The starting design is a 93-residue helical minibinder that lays its first helix across its target, a bacterial tetratricopeptide repeat protein.

Target sequence: MAKQDDPDWWTTAIGLEAQGKLGAAEKVIRRALDPQGEPSSAQIAYLYELRCRRLAKEGRFEEARAAAETGYSFMCEYASGATSGCEGIALSQEANLYRKTLDKALRQAEAKAVPRVKRKLT

Starting binder: LNLFSDDEDANNHKIYRYAVRLIEQGYYNIAEILVTILQLLPQENPDMELIYYYLDQLEEEIARARRDPEKQELADILQMILDYFKEKAEEAQ

The two are predicted to dock like this:
């Protein structure tokens, strides 16, 4: 179901993400879901991506991975319904990059939490 | 505002995601332009003439959006994507 009257929630969320305000971006998307009741799988996947990145920033890595898994499941579901052409290419690439980029972000966040402690050992 | 970072995979992910959103909103032509450029740029020997053709098409879509008061945020995001693509096109030459 489209958010017919306010594409601004999507644009607003992207802008907040660009500012590093991941929690605020997540809230904007979540508010857009509640009144309409039937969000697209891509919209849900973006919500869980932002949640994953926020949880990783907070050091909550198990919860972040669960969010990434949930988001990836929605991406795969949406991609499985794709037709050929532009839509199919975009959904296939988004699903591939979704997992790749979130796995990378989680590994980097986990590495910063552990090697900082180890680097202080001489 | 800086939508993009040094992580090219993350940047491309954001653009593909936005293209999917544009398809949902009925902006099929704009989405096709974005996806086409994203497919051409990472090729080993990218077709730069075709890339510049689609960059020109994107500029035209931005100009069209600028003429509609309700589409200023769309135009702003597309401008950031265009600037990013121009950067990548220059690096590819």
């Amino acid at each position: 179901m489209a958010k017919q009257d306010d594409p601004d929630w999507w644009t607003t969320a992207i802008g907040l993400e660009a500012q590093g305000k991941l929690g605020a971006a997540e809230k904007v998307i979540r508010r857009a879901l509640d009144p309409q009741g039937e969000p697209s799988s891509a919209q849900i996947a973006y919500l869980y991506e932002l949640r994953c990145r926020r949880l990783a920033k907070e050091g909550r890595f198990e919860e972040a991975r669960a969010a990434a898994e949930t988001g990836y499941s929605f991406m795969c579901e949406y991609a499985s319904g794709a037709t050929s052409g532009c839509e199919g290419i975009a959904l296939s690439q988004e699903a591939n990059l979704y997992r790749k980029t979130l796995d990378k972000a989680l590994r980097q966040a986990e590495a910063k939490a552990v090697p900082r402690v180890k680097r202080k050992l001489t | 505002l800086n939508l993009f970072s040094d992580d090219e995979d993350a940047n491309n992910h954001k653009i593909y995601r936005y293209a999917v959103r544009l398809i949902e909103q009925g902006y099929y032509n704009i989405a096709e332009i974005l996806v086409t450029i994203l497919q051409l740029l990472p090729q080993e020997n990218p077709d730069m003439e075709l890339i510049y053709y689609y960059l020109d098409q994107l500029e035209e879509e931005i100009a069209r959006a600028r003429r509609d008061p309700e589409k200023q945020e769309l135009a702003d995001i597309l401008q950031m994507i265009l600037d990013y693509f121009k950067e990548k096109a220059e690096e590819a030459q």

All structures and changes in binding described here are computed, and none has been checked by experiment.

Along helix 1, binder H13, Y16 and V20 rest on the target helix that carries A90, E94 and L97. Binder D9 forms salt bridges with target K100 and K104, and binder R17 with target E49. From helix 2, binder V35 and Q39 meet target I89. Each candidate makes one or two swaps in the parent, the best binder so far.

What does E24→K + V35→F do? Binder E24 hydrogen-bonds to target S40 and Y78, while binder V35 sits against target C86 and I89.

Prediction: The modelled interface deteriorates sharply, and no reliable pose emerges. Either the reversed charge or the bulkier ring could be responsible.

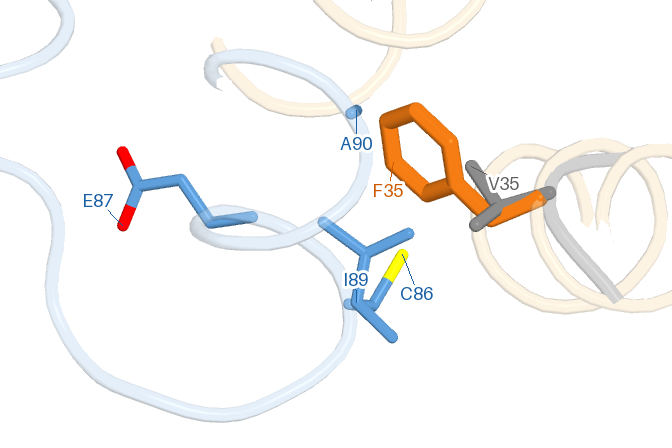
V35→F overlaid on the parent's pose near target C86 and I89, with the old side chain gray, the new one orange and target residues blue. These views use one predicted model apiece and draw its polar contacts as dashes; a bond that most other predictions lack is treated as absent in the text.

What if E24→F alone puts a ring in place of the hydrogen bonds to target S40 and Y78?

Prediction: This candidate is predicted to bind worse. The ring leans on target Y78, but binder R17 loses target W10. Nonpolar contact alone apparently does not repay the lost polar bonds.

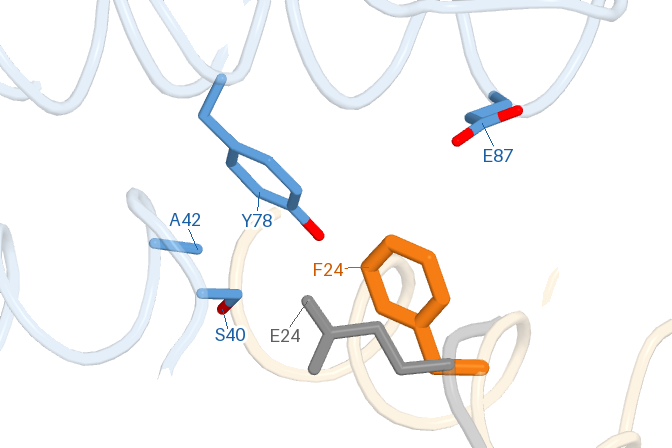
E24→F beside target S40, Y78 and E87.

How does R17→I + A31→V fare? Binder R17 touches target W10, Y46 and E94 besides pairing with E49. Binder A31, in helix 2, only grazes target C86.

Prediction: It underperforms badly in silico. Isoleucine keeps only target E94, and valine still just brushes C86. Losing arginine's reach and charge is the likelier cause, though the swaps are not separated.

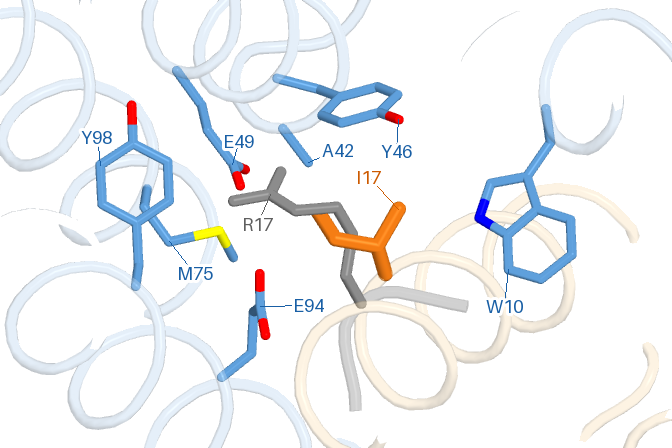
R17→I among target W10, Y46, E49 and E94.

Binder E73, in helix 4, touches target T11 and lies near the like charge of target D8. What comes of E73→L?

Prediction: The swap is predicted to be neutral and is not kept. Leucine contacts target D6 and T11 and removes the charge, suggesting that the repulsion costs little.

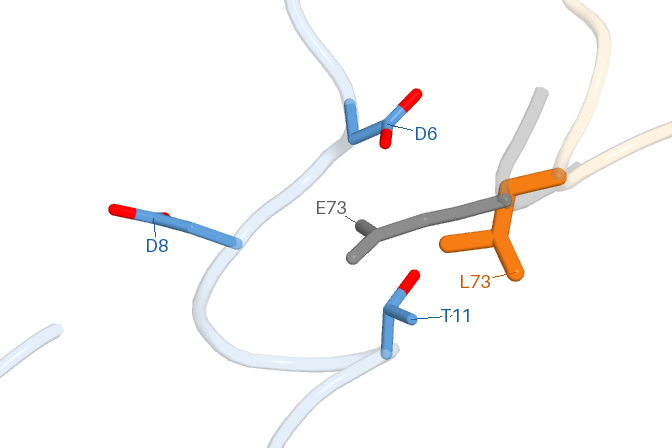
E73→L near target D6, D8 and T11.

What about D9→Y + Y16→F? Binder D9 pairs with target K100 and K104, and binder Y16 lies across target A90, Q93, E94 and L97.

Prediction: The pair is predicted to be strongly deleterious, leaving the binder's placement uncertain. A charge and a hydroxyl disappear together, and either loss may matter.

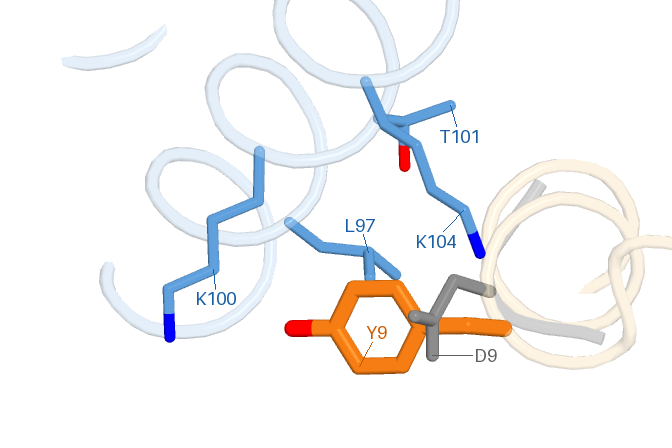
D9→Y beside target L97, K100 and K104.

How does the interface respond to E24→P + V35→R? The parent's glutamate bonds to target S40 and Y78, and its valine meets target C86 and I89.

Prediction: Binding is predicted to weaken greatly, with no dependable pose. Proline may disturb helix 1, and arginine may be too large or polar for the valine's site.

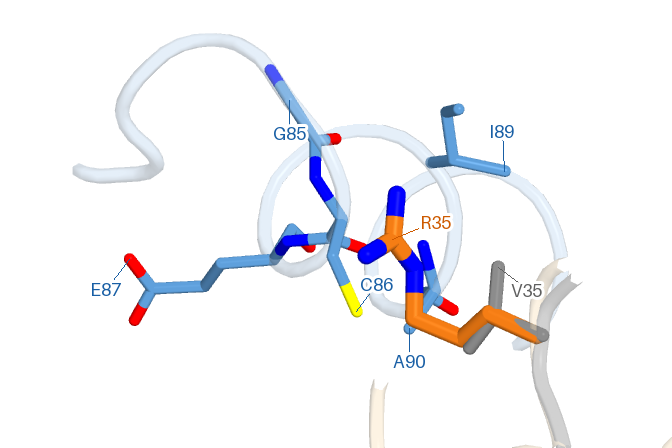
V35→R overlaid on the parent's pose near target C86, E87 and I89.

Binder Y16 covers target A90, Q93, E94 and L97, and binder Q39 touches target I89. What follows from Y16→L + Q39→W?

Prediction: The candidate is predicted to bind far worse. Without a trustworthy pose, the contacts cannot say whether losing one ring or adding another is to blame.

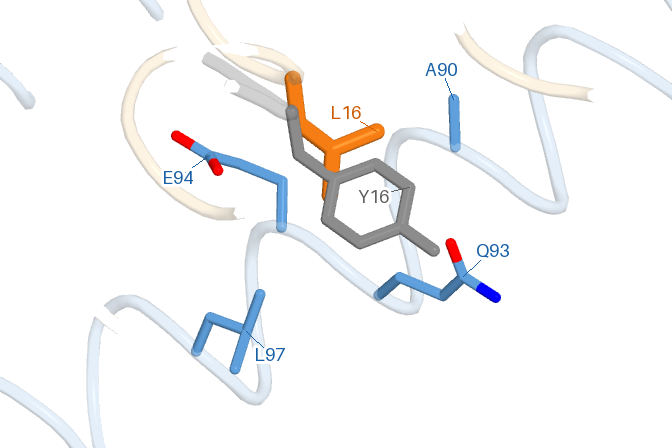
Y16→L against target A90, Q93, E94 and L97.

And N2→W + Y16→L? This replaces the same tyrosine, along with a binder loop residue that skims target A18.

Prediction: The modelled interface deteriorates markedly. Tryptophan finds no lasting partner, and leucine holds target Q93 and E94 but not A90 or L97. Binder V35 also shifts from target C86 and I89 to A90. Leucine probably covers too little of this helix.

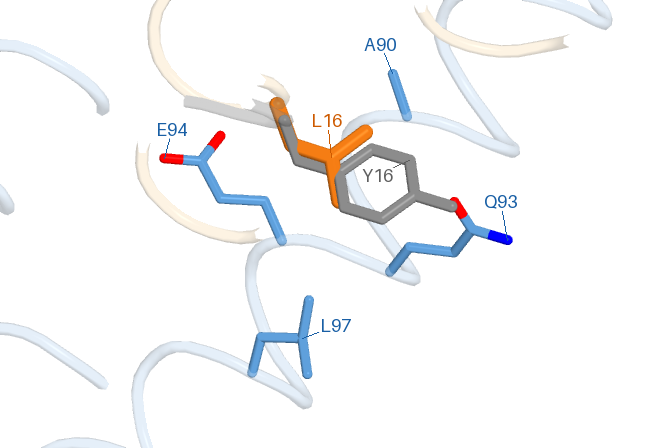
Y16→L with target A90, Q93, E94 and L97.

What does R17→M do alone, given that the arginine lies along target W10, Y46 and E94 and pairs with E49?

Prediction: It is predicted to weaken binding. Methionine retains that packing but cannot form the salt bridge. Although contacts elsewhere also shift, this suggests that the charge itself matters.

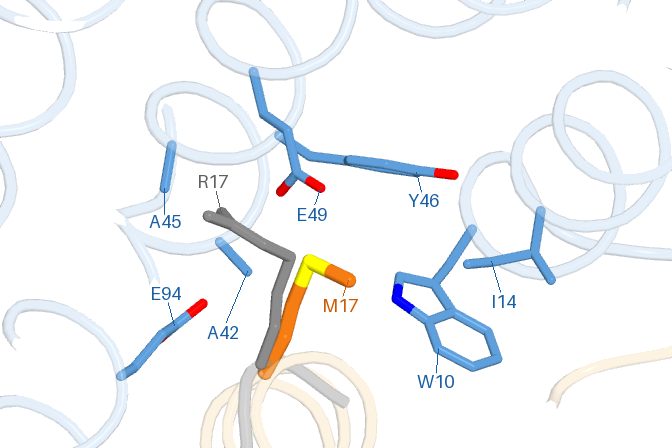
R17→M among target W10, Y46, E49 and E94.

What happens when E24→K alone replaces the glutamate bonded to target S40 and Y78?

Prediction: The swap is predicted to be beneficial, and this candidate becomes the parent. Lysine rests on target Y78 and forms a salt bridge with target E87, the likely source of the gain. That points to V35→F as the trouble in the first candidate.

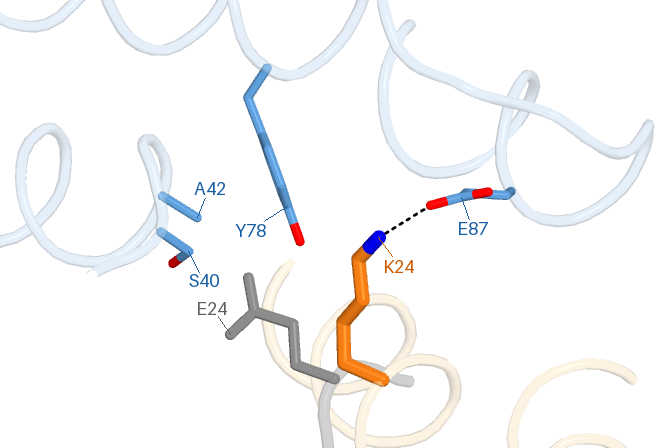
E24→K beside target S40, Y78 and E87.

Where does Y16→D + I23→V lead? Binder Y16 spans target A90, Q93, E94 and L97, while binder I23, also in helix 1, touches target C86 and E87.

Prediction: The candidate underperforms severely in silico and has no well-defined pose. Aspartate plausibly gives up the ring's coverage while bringing negative charge near target E94, though the smaller valine may contribute.

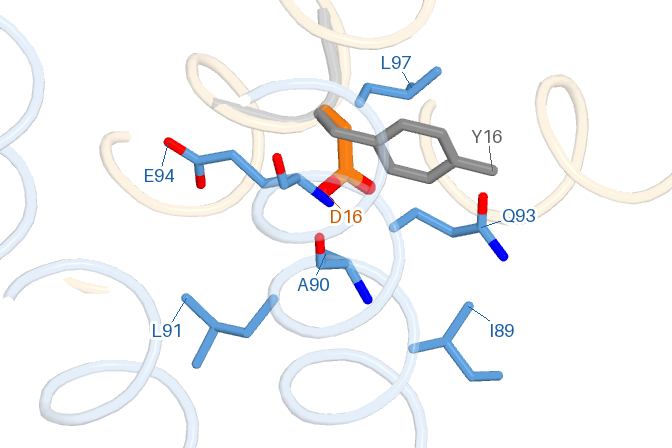
Y16→D overlaid on the parent's pose near target A90, Q93, E94 and L97.

Binder H13 nestles against target E94, L97 and Y98, and binder E32, in helix 2, scarcely reaches target C86. How does H13→Q + E32→K compare?

Prediction: It is predicted to bind worse, even though glutamine keeps target L97 and Y98 and hydrogen-bonds to target E49 and T101. The lysine stays peripheral. These contacts do not readily explain the decline.

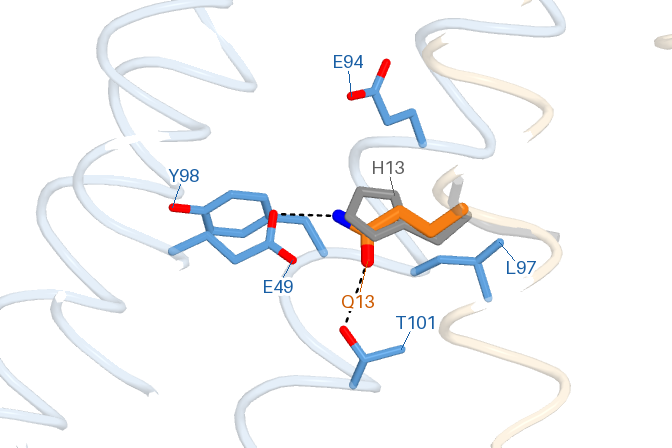
H13→Q among target E49, L97, Y98 and T101.

What is the effect of R21→M, at a helix 1 position that leans on target W10?

Prediction: The swap is predicted to be deleterious. Methionine touches target W9, W10 and Y46, so broader contact is no guarantee of improvement, and the cause is unclear.

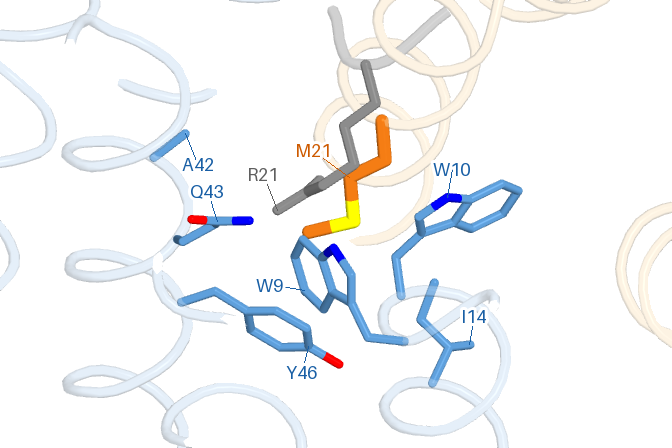
R21→M beside target W9, W10 and Y46.

What does H13→M + A31→P bring? The histidine contacts target E94, L97 and Y98, and the alanine grazes target C86.

Prediction: The modelled interface improves greatly, and both swaps join K24 in the new parent. Their own partners are unchanged, but binder A10 now meets target T101, and new salt bridges link binder K14 to target E17 and binder R17 to target E94. Flexible, nonpolar methionine may seat helix 1 better, or proline may stiffen helix 2 near its start. Neither swap is tested alone.

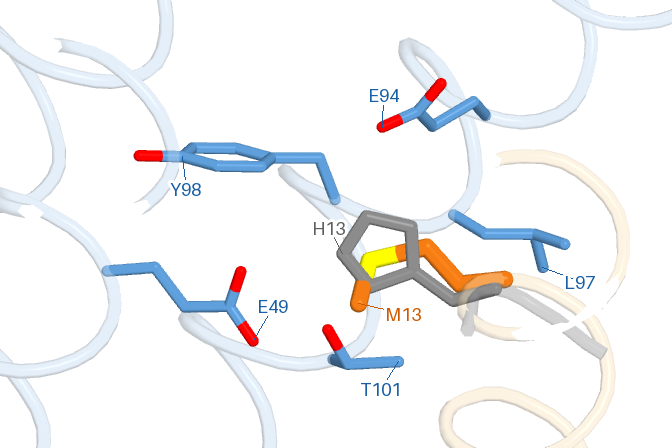
H13→M among target E94, L97 and Y98.

In this parent, binder R21 pairs with target D8 as well as touching W10. How does R21→M fare here?

Prediction: It is predicted to bind much worse. Methionine keeps target W10, but the salt bridge goes, as does a hydrogen bond from binder E73 to target T11. Those losses may contribute in this setting.

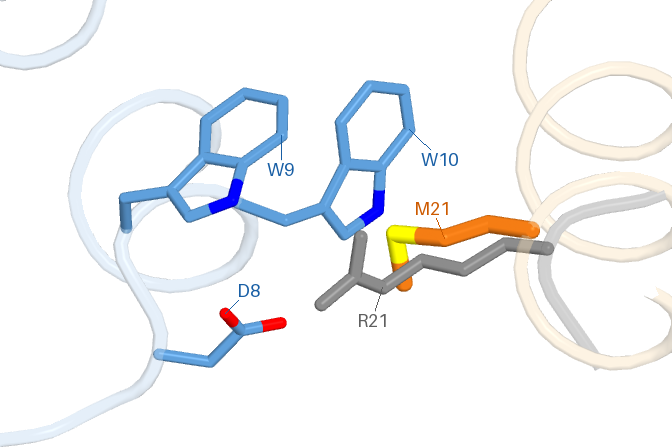
R21→M near target D8, W9 and W10.

What of D9→E + V35→F? The aspartate touches target L97 and bridges to K100 and K104, while the valine sits on target C86 and I89.

Prediction: The pair is predicted to weaken binding substantially. Glutamate keeps target L97 and K104 but loses K100. Phenylalanine contacts target C86 and A90, and both it and binder Q39 are off target I89. The ring may push helix 2 aside, though the longer acid could share the blame.

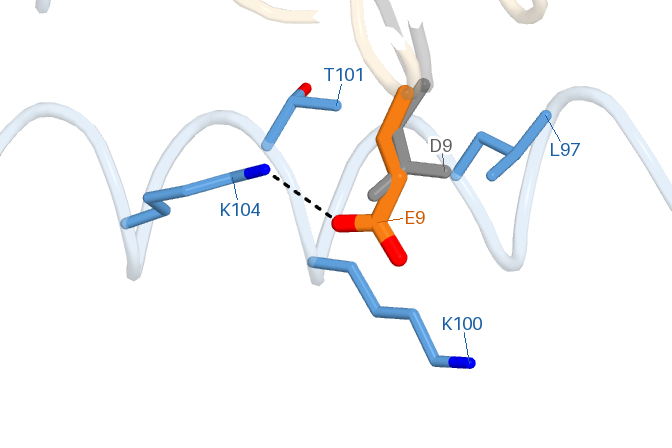
D9→E beside target L97, K100 and K104.

Binder R17 pairs with target E49 and E94, and binder R21 with target D8. What results from R17→V + R21→E?

Prediction: The modelled interface deteriorates steeply. All those salt bridges vanish, leaving valine against target A42 and E94 and glutamate just brushing target D5 and S40. Removing positive charge and adding negative probably suits this acidic surface poorly.

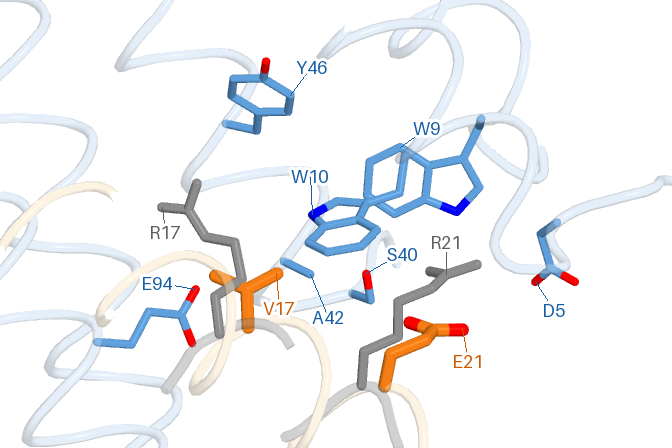
R17→V + R21→E near target D5, W10, A42 and E94.

What does R21→M + Y28→I yield? Binder R21 engages target D8 and W10, whereas binder Y28, in helix 2, has no consistent target contact.

Prediction: This candidate outperforms the parent in silico and replaces it. Methionine lies against target W10 and A42, binder L3 gains target W10, and binder R17 gains target A42. Since R21→M alone does badly in the same parent, Y28→I makes the difference, yet isoleucine has no stable target contact either. It may act indirectly, through the binder's own packing.

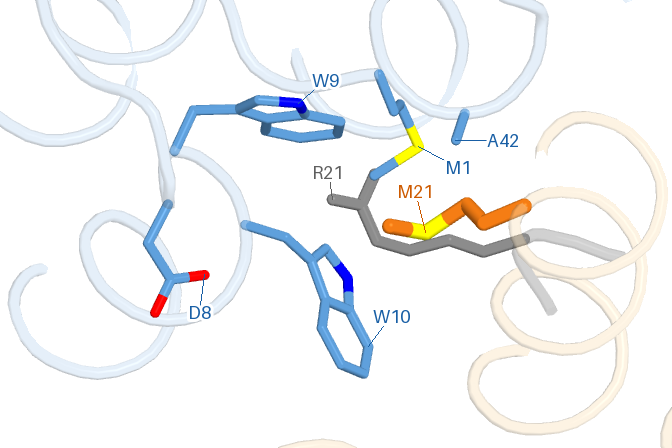
R21→M among target D8, W9, W10 and A42.

How does Y18→F + E73→Y turn out? Binder Y18, in helix 1, rests on target W10, and binder E73 remains near the negative charge of target D8.

Prediction: The pair is predicted to be highly deleterious. Phenylalanine keeps target W10, the new tyrosine meets target P7, and binder L3 moves from target W10 to I14. These modest shifts do not account for so large a drop.

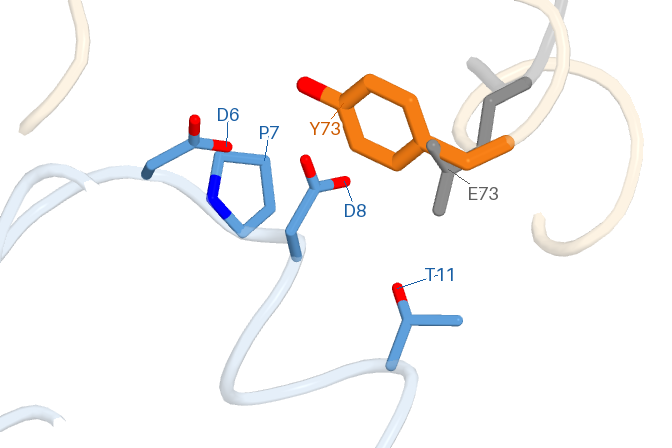
E73→Y near target D6, P7, D8 and T11.

The best design overall carries H13→M + R21→M + E24→K + Y28→I + A31→P. Its interface is modelled with confidence, and it is predicted to bind far better than the starting design.

Final binder: LNLFSDDEDANNMKIYRYAVMLIKQGYINIPEILVTILQLLPQENPDMELIYYYLDQLEEEIARARRDPEKQELADILQMILDYFKEKAEEAQ

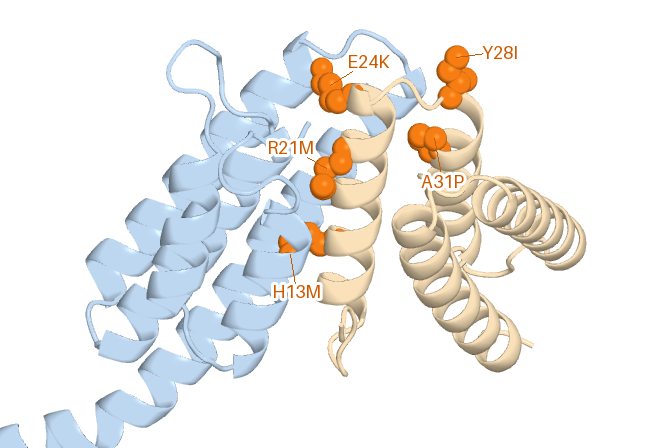
The final complex, with the target pale blue, the binder pale orange and side chains that differ from the start as orange spheres.

Against this target, the predictions favor a helix with nonpolar and aromatic packing supported by matched charges. Binder M13, Y16 and V20 cover the target helix from A90 to Y98. Position 16 appears to need its tyrosine, although every replacement comes with a second swap. Position 17 does best with arginine, which reaches target E49 and E94, and position 24 with lysine facing target E87. Aspartates at binder positions 7 and 9 complement target K104 and K100. On helix 2, compact V35 and nearby Q39 hold the patch around target I89.

Two methionines are favored only as parts of pairs: binder M13 with P31, and M21 with I28. The predictions argue against R21→M alone, against shortening or neutralizing binder R17, against a plain ring at position 24, and probably against bulky side chains at position 35. Extra contacts or hydrogen bonds are not by themselves a sign of stronger predicted binding.